Substitutions in a minibinder against ribosomal RNA large subunit methyltransferase H

The target was bacterial ribosomal RNA large subunit methyltransferase H.

Target sequence: MKFKIVTIGKIKESFISEGIQEYHSRINRYTRLDLFLIKEERMAKGVSEALILQKEGKRILEKVPHDGLWVALERQGQEMSSREHFDFLNNQVELGWKKIYYLIGGPLGLSPEVLNHSDRQLSLSRMTLTHEMSALFLMEQLYRYLNYTAGEKYHK

Starting binder sequence: GEEEAEVKRLIDFSTQQGEAAAEEDPEDAVYALELYISMTKKKRKKVKSKKMKKVLKAFEKILKKLLKKARKEYKKEKKKKKKSQ

Co-folded model of the target and the binder:
């Protein structure tokens, strides 16, 4: 199973960028993870939030391949414990999926068109998370999954 | 020690993600490479080791060459789309 995290916008905060580099290094010992950055739509005077969201959604639909599972990160999506997320991933592997695309919207979230096109809507938390924090949060969970399935123990 | 490990992780991450972006759309490659260059510059200002500063300066030059190539490919794509309209 290869992981692809697609985000609208850049990772600006240094401490988040450093955390992403750390978990990227850990994950890549088990499997390939790529972080794809799609340029955010520029907020301009007189441009509605709905139009920005629509344009960002079109970029995702055009640029993200349809050869893998689409999991949209959405606050109103399905909440999962770490165990439930492990079970979800194991089920997708058993069904023959080779690639998962996790989709993280910009400040306005993901468009309805992207959400309707996605195979799953996942909530990382009911709390509001920035796209940068969401990426880091997700990478920690993916590392936990990979380490667990490799038979390594999480000791604390 | 810890500073060298941080520099290695930045380089490994930026190399892998820069290569992945270059295999995709040139616009995405430009966007990603601009970020990785910025991250490299910021890390170079933070590190204390003269050796690590030199390594990061050399890496920045490599990323800038990749960015120049990506921008050239992006310009070609924009020209083709304009002519086909």
């Amino acid at each position: 199973m290869k992981f692809k995290i697609v985000t609208i916008g850049k990772i600006k905060e240094s401490f988040i960028s450093e955390g992403i580099q750390e978990y990227h290094s850990r994950i890549n010992r088990y499997t390939r993870l790529d972080l794809f950055l799609i340029k955010e739509e520029r907020m301009a005077k007189g441009v509605s939030e709905a139009l920005i969201l629509q344009k960002e959604g079109k970029r995702i639909l055009e640029k993200v391949p349809h050869d893998g599972l689409w999991v949209a990160l959405e606050r109103q999506g399905q909440e999962m414990s770490s165990r439930e997320h492990f079970d979800f991933l194991n089920n997708q592997v058993e069904l023959g999926w080779k690639k998962i695309y996790y989709l993280i919207g910009g400040p306005l979230g993901l468009s309805p068109e992207v959400l309707n096109h996605s195979d799953r809507q996942l909530s990382l938390s009911r709390m509001t998370l920035t796209h940068e924090m969401s990426a880091l949060f997700l990478m920690e969970q993916l590392y936990r999954y990979l380490n667990y399935t490799a038979g390594e123990k999480y000791h604390k | 020690g810890e500073e060298e490990a941080e520099v290695k992780r930045l380089i490994d991450f930026s190399t892998q993600q820069g290569e992945a972006a270059a295999e995709e759309d040139p616009e995405d490659a430009v966007y990603a490479l601009e970020l990785y260059i910025s991250m490299t510059k910021k890390k170079r200002k933070k590190v204390k080791s003269k050796k690590m500063k030199k390594v990061l300066k050399a890496f920045e030059k490599i990323l800038k060459k990749l960015l120049k190539k990506a921008r050239k490919e992006y310009k070609k794509e924009k020209k083709k789309k304009k002519k086909s309209q």

All structures and outcomes here were computed rather than measured, so every effect on binding is a prediction.

The first mutant carried Q16L+Y31R, and computed binding went far below that of the starting sequence, which remained the working design. Binder Gln16 had hydrogen-bonded to target His24, Asn28 and the Leu33 backbone. Binder Tyr31 had rested against target Gly9, Lys10, Leu37, Ile38 and Lys39. Leucine lacks a hydrogen-bonding side chain, and arginine would bring positive charge near those lysines. Either might have hurt, but the mutant could not be placed reliably on the target.

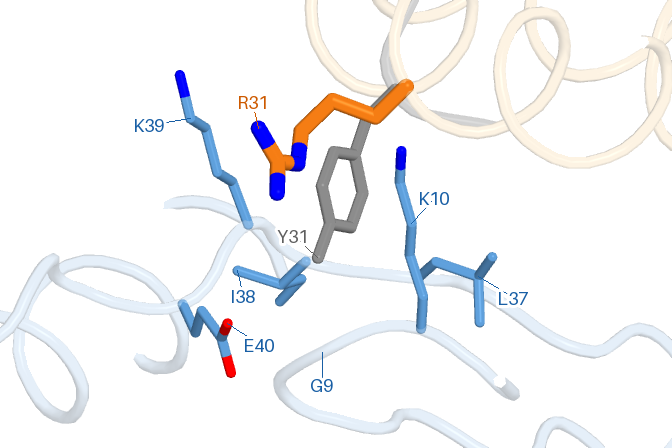
Y31R overlaid on the earlier pose, with the old side chain in gray, the new one in orange, and target Gly9, Lys10 and Leu37 through Glu40 in blue. Throughout, dashed lines are the polar contacts of just the one model drawn; the text goes by what most predictions agree on, which may be fewer bonds.

With F13M+A20M, both in the first helix, computed binding went down. Binder Met13 kept the phenylalanine's contacts with target Ile20, Gln21 and His24, while Met20 pressed against target Asp34 and Phe36, which alanine had only grazed. Nearby, however, hydrogen bonds disappeared between binder Gln16 and target Asn28 and between binder Gln17 and target His24. The added packing apparently did not repay that loss.

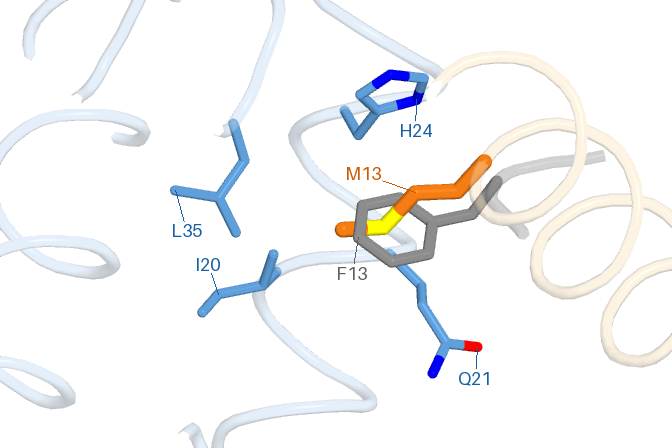
F13M beside target Ile20, Gln21, His24 and Leu35.

Computed binding also went down for A20W+L35I. Binder Trp20 lay against target Phe36, and Ile35, in the second helix, reached target Leu37 as well as the leucine's partner, Lys10. Binder Glu24 lost its own contact with Phe36, so the tryptophan may merely have traded one interaction for another. The effects of the two substitutions were not separated.

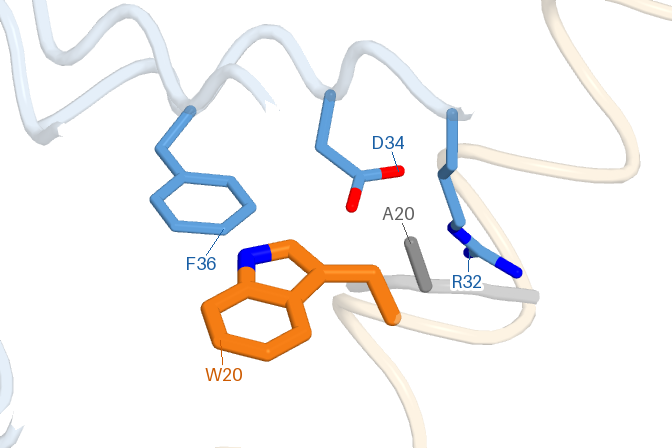
A20W near target Arg32, Asp34 and Phe36.

D25L, in the loop between the first two helices, sent computed binding sharply down. Binder Asp25 had formed a salt bridge with target Lys63, as had its neighbors Glu27 and Asp28. The mutant gave no dependable model of the complex. Leucine probably weakened this acidic cluster, and it may also have changed the loop, since aspartate often favors turns.

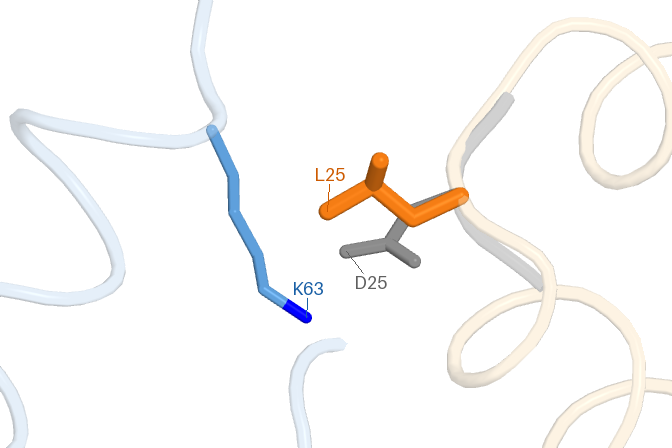
D25L overlaid on the earlier pose, with target Lys63.

R9Y left computed binding essentially unchanged and was not kept. Binder Arg9, in the first helix, had touched target Glu22 and Ser25 and formed a salt bridge with the glutamate. Tyrosine gave up the charge pairing but touched both residues and target Gln21, while binder Gln17 gained contact with target Leu35. Broader packing seemed to offset the missing salt bridge.

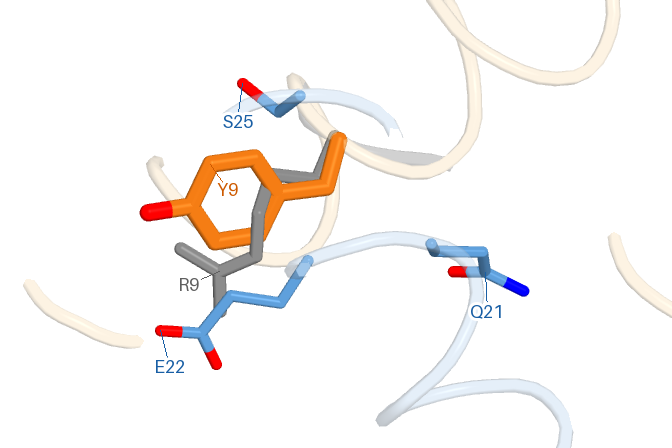
R9Y alongside target Gln21, Glu22 and Ser25.

For Q17W, computed binding went down steeply. From the first helix, binder Gln17 had hydrogen-bonded to target His24, Asp34 and the Leu35 backbone, linking a target helix and strand. A glutamine amide both donates and accepts hydrogen bonds, whereas the much larger indole offers only a donor. That mismatch was a likely cause, although no trustworthy bound structure emerged to show it.

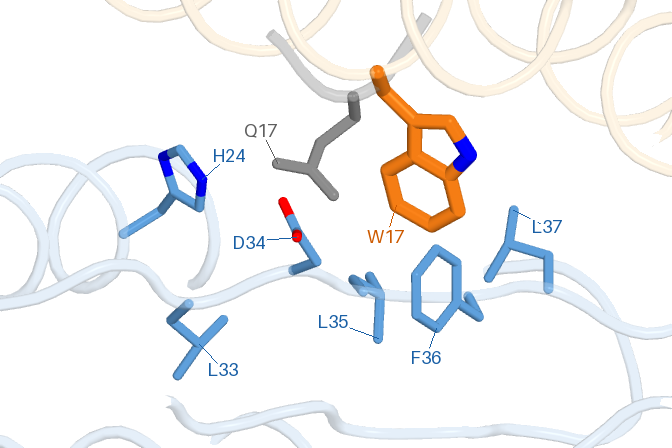
Q17W overlaid on the earlier pose, with target His24 and Leu33 through Leu37.

The mutant E27D+K43V took computed binding a long way down. At opposite ends of the binder's contact surface, Glu27 had paired with target Lys63 and Lys43 with target Glu18. Aspartate kept the charge with a shorter reach, and valine removed the charge altogether. Both also favor helices less than the residues they replaced. The mutant's placement was uncertain, so these explanations remained inferences.

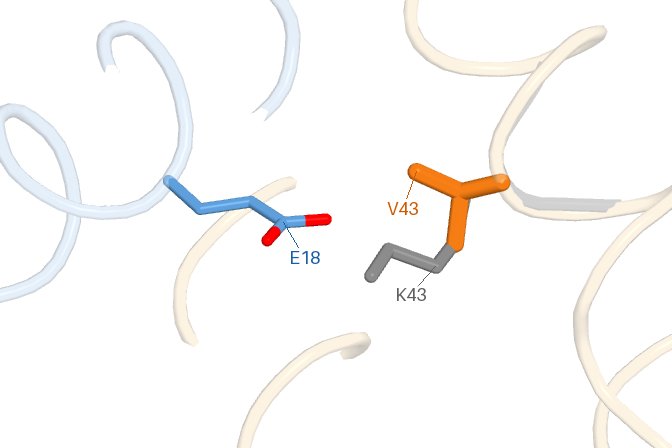
K43V overlaid on the earlier pose, with target Glu18.

With G1S+M39Q, computed binding went up greatly, and this mutant became the working design. Binder residue 1 made no lasting target contact in either form. In the second helix, Met39 had leaned on target Gln21, whereas Gln39 only brushed target Ile11, Ser17 and Gln21. Binder Arg9 gained contact with Gln21 as well. An amide may have suited this largely polar patch better than methionine, but the contacts did not explain so large a gain, and neither substitution was tested alone.

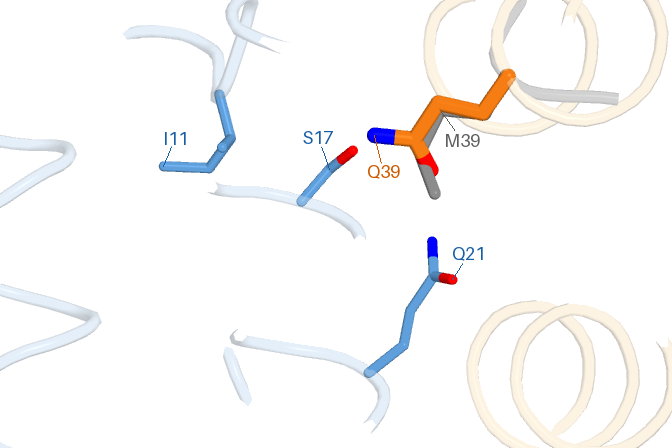
M39Q near target Ile11, Ser17 and Gln21.

Adding Q17F+E24L to the new working design drove computed binding far down. Binder Gln17 had hydrogen-bonded to target His24, Asp34 and the Leu35 backbone, and binder Glu24 had lain against target Phe36. The mutant settled in a different pose, with its Phe17 on target Leu136 and Phe137 and its Leu24 also on Phe137. Replacing polar side chains with hydrophobic ones probably removed interactions that had specified the original site.

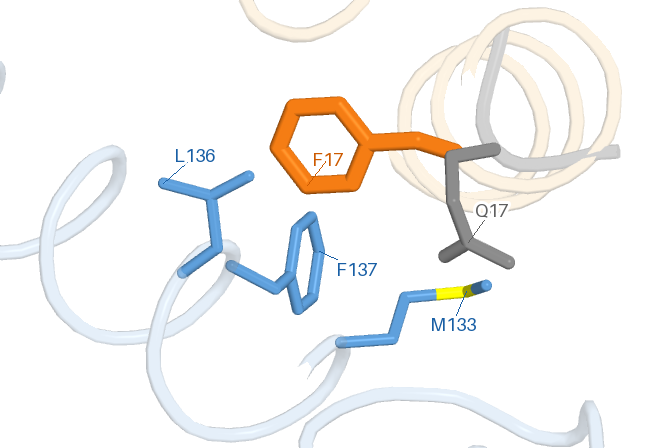
Q17F with target Met133, Leu136 and Phe137, with the earlier binder overlaid on the new pose.

Computed binding held steady with Y74L, and the working design stayed as it was. This binder position lay in the third helix, where neither tyrosine nor leucine made persistent contact with the target.

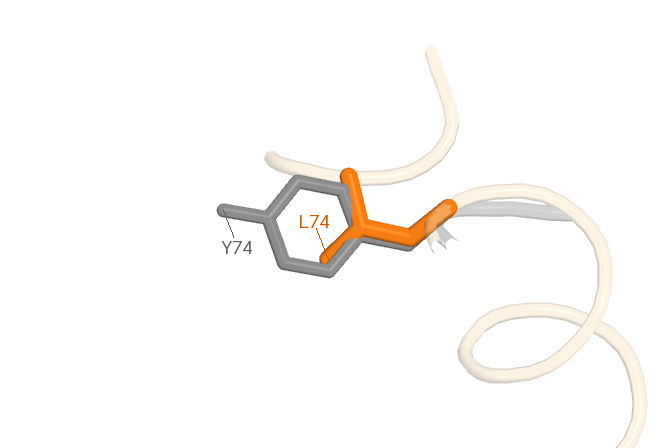
Y74L, with no target residue close enough to draw.

L35F+Y36Q brought computed binding down by a wide margin. Binder Phe35 reached target Ile11 and Leu37 in addition to Lys10, while Gln36 lost the tyrosine's faint contacts with target Leu35 and Leu37. Other interactions appeared, including a hydrogen bond from binder Gln39 to target Ser17, but binder Gln17 lost its hydrogen bonds to target His24 and Asp34. Changes in the second helix thus seemed to have unsettled a more valuable anchor in the first.

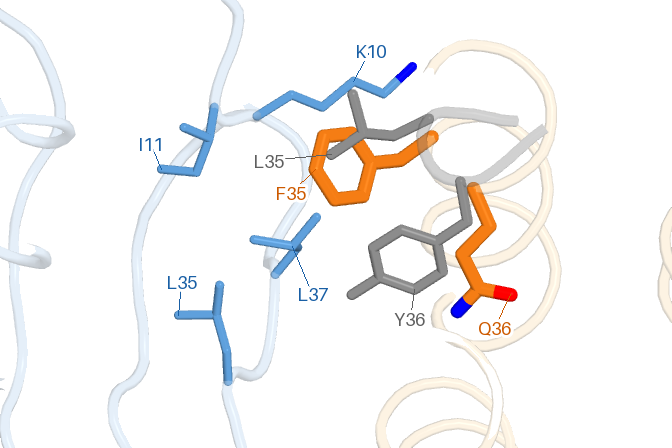
L35F+Y36Q with target Lys10, Ile11, Leu35 and Leu37.

In the mutant L10I+A21N, computed binding went down. Binder Ile10 touched target Gln21, as leucine had. Binder Asn21 hydrogen-bonded to the backbone of target Leu35 and met target Phe36, where alanine had made no regular contact. Elsewhere, binder Ala20 gained contact with target Asp34 and binder Arg9 lost it with target Gln21. These changes did not clearly explain the decline.

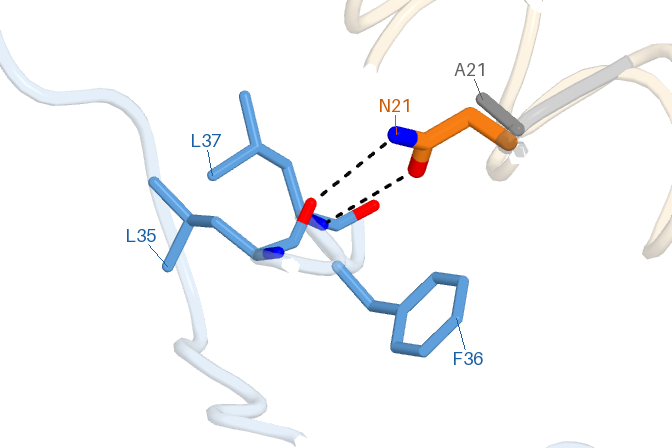
A21N beside target Leu35, Phe36 and Leu37.

K82A made no appreciable difference to computed binding and was not carried forward. Near the end of the binder's third helix, neither side chain engaged the target consistently, so removing the charge cost no interface salt bridge.

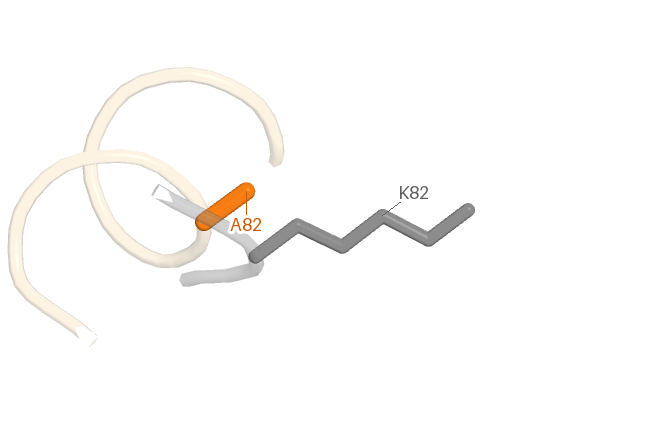
K82A, with no target residue within drawing range.

When Y31F was introduced alone, computed binding went down. Binder Phe31 preserved the ring's contacts with target Gly9, Lys10, Leu37, Ile38 and Lys39, but the hydrogen bond to the Lys10 backbone was gone. Because the two side chains differ only by a hydroxyl group, this comparison was unusually direct evidence that the hydrogen bond contributed in the model.

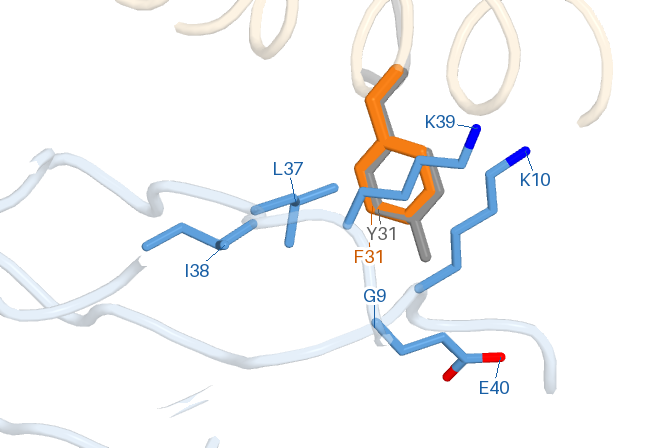
Y31F among target Gly9, Lys10 and Leu37 through Glu40.

After E77D, computed binding stayed about level, and glutamate was retained. The substitution shortened an acidic side chain in the binder's third helix that had no stable target partner before or afterward.

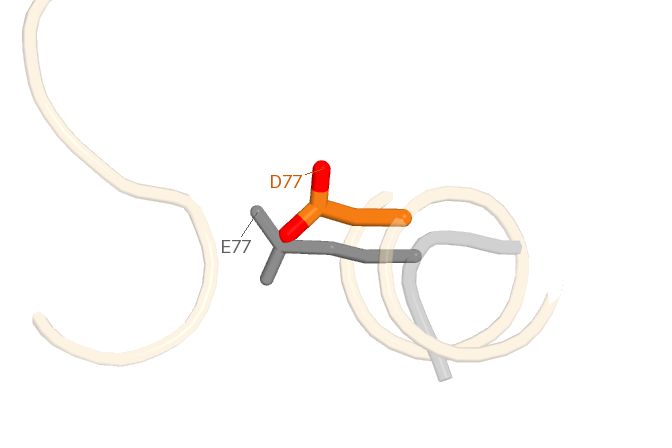
E77D, with no target residue near enough to appear.

With L35N, computed binding went up, and the substitution joined the working design. Binder Asn35 kept the contact with target Lys10, added Leu37 and hydrogen-bonded to the backbone of target Ile11. Binder Gln39 now bonded to that backbone too and rested against target Ser17, while binder Tyr36 settled onto target Leu37. Isoleucine and phenylalanine at position 35 had also reached Leu37, so the likelier source of the gain was the amide's pairing with the backbone of the target loop.

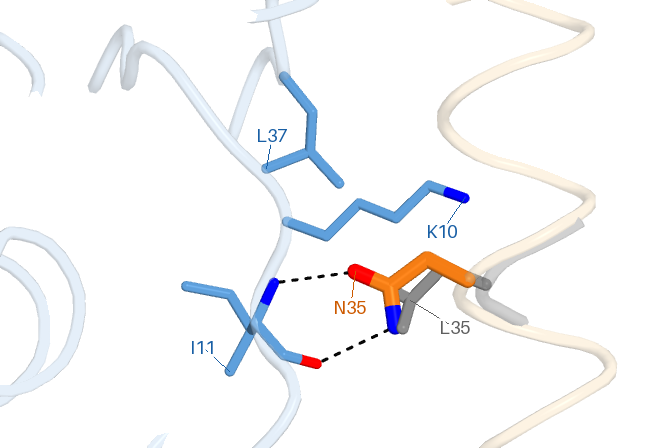
L35N with target Lys10, Ile11 and Leu37.

Computed binding went far down with F13V+N35H, which was not kept. Binder Val13 still touched target Gln21 and His24 but no longer reached Ile20. Binder His35 contacted target Lys10, Ile11 and Leu37 without the asparagine's backbone hydrogen bond. Binder Tyr36 also lost its packing against target Leu37, as did binder Gln39 against target Ser17. New interactions, including a salt bridge from binder Glu24 to target Lys4, did not compensate. Either substitution, or both, could have been responsible.

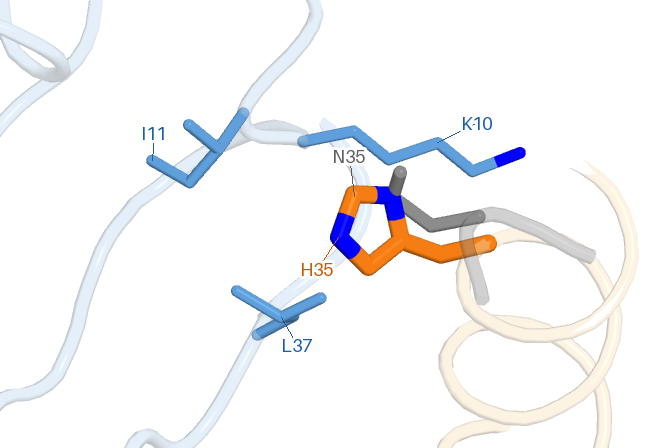
N35H beside target Lys10, Ile11 and Leu37.

S84N left computed binding about where it had been and was not adopted. Neither serine nor asparagine at the binder's penultimate position maintained contact with the target.

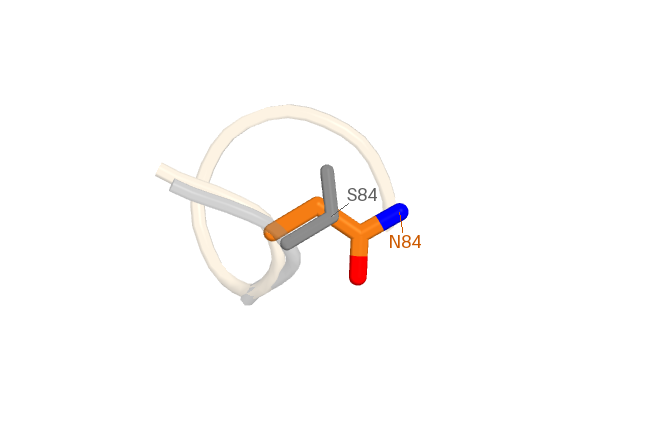
S84N, with no target residue close enough to show.

The best design overall therefore carried G1S+L35N+M39Q, and its computed binding was far above that of the starting sequence.

Final binder sequence: SEEEAEVKRLIDFSTQQGEAAAEEDPEDAVYALENYISQTKKKRKKVKSKKMKKVLKAFEKILKKLLKKARKEYKKEKKKKKKSQ

Its interface was modeled with confidence. Binder Gln39 hydrogen-bonded to target Ser17 and the backbone of Ile11 and Lys12. Farther along the second helix, Lys42 bonded to the target Lys12 backbone, and Lys43 and Lys46 formed salt bridges with target Glu18.

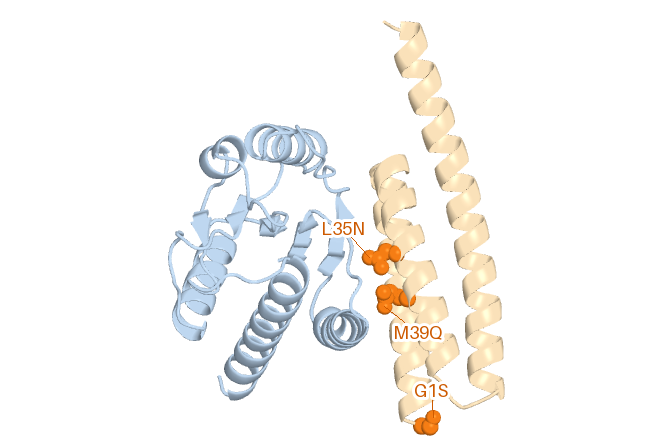
The final complex, with the target in pale blue, the binder in pale orange and the side chains that differ from the start as orange spheres.

Taken together, the predictions favored a binder that met this target with two helices and well-placed polar groups. On the first helix, they favored Gln17 for hydrogen bonds to target His24, Asp34 and the Leu35 backbone, supported by Gln16 and by an aromatic Phe13 reaching target Ile20. On the second, they favored side chains able to bond to the target backbone from Lys10 to Lys12: tyrosine with its hydroxyl at position 31, a compact asparagine at 35 and glutamine at 39. Complementary charges flanked this center, with binder Asp25, Glu27 and Asp28 facing target Lys63 and binder lysines facing target Glu18. The evidence for binder positions 13, 16, 27, 39 and 43 came only from paired substitutions and was less certain.

The predictions disfavored hydrophobic replacements for binder Gln17 or Asp25 and loss of the Tyr31 hydroxyl. Mutants with extra bulk at binder positions 20 or 21, or a ring at 35, also fared worse, though each carried a second substitution. Position 9 tolerated tyrosine, and the changes tried in the third helix made little difference. Added contact alone did not reliably raise computed binding, which was highest when new hydrogen bonds to the target loop left the existing polar anchors in place.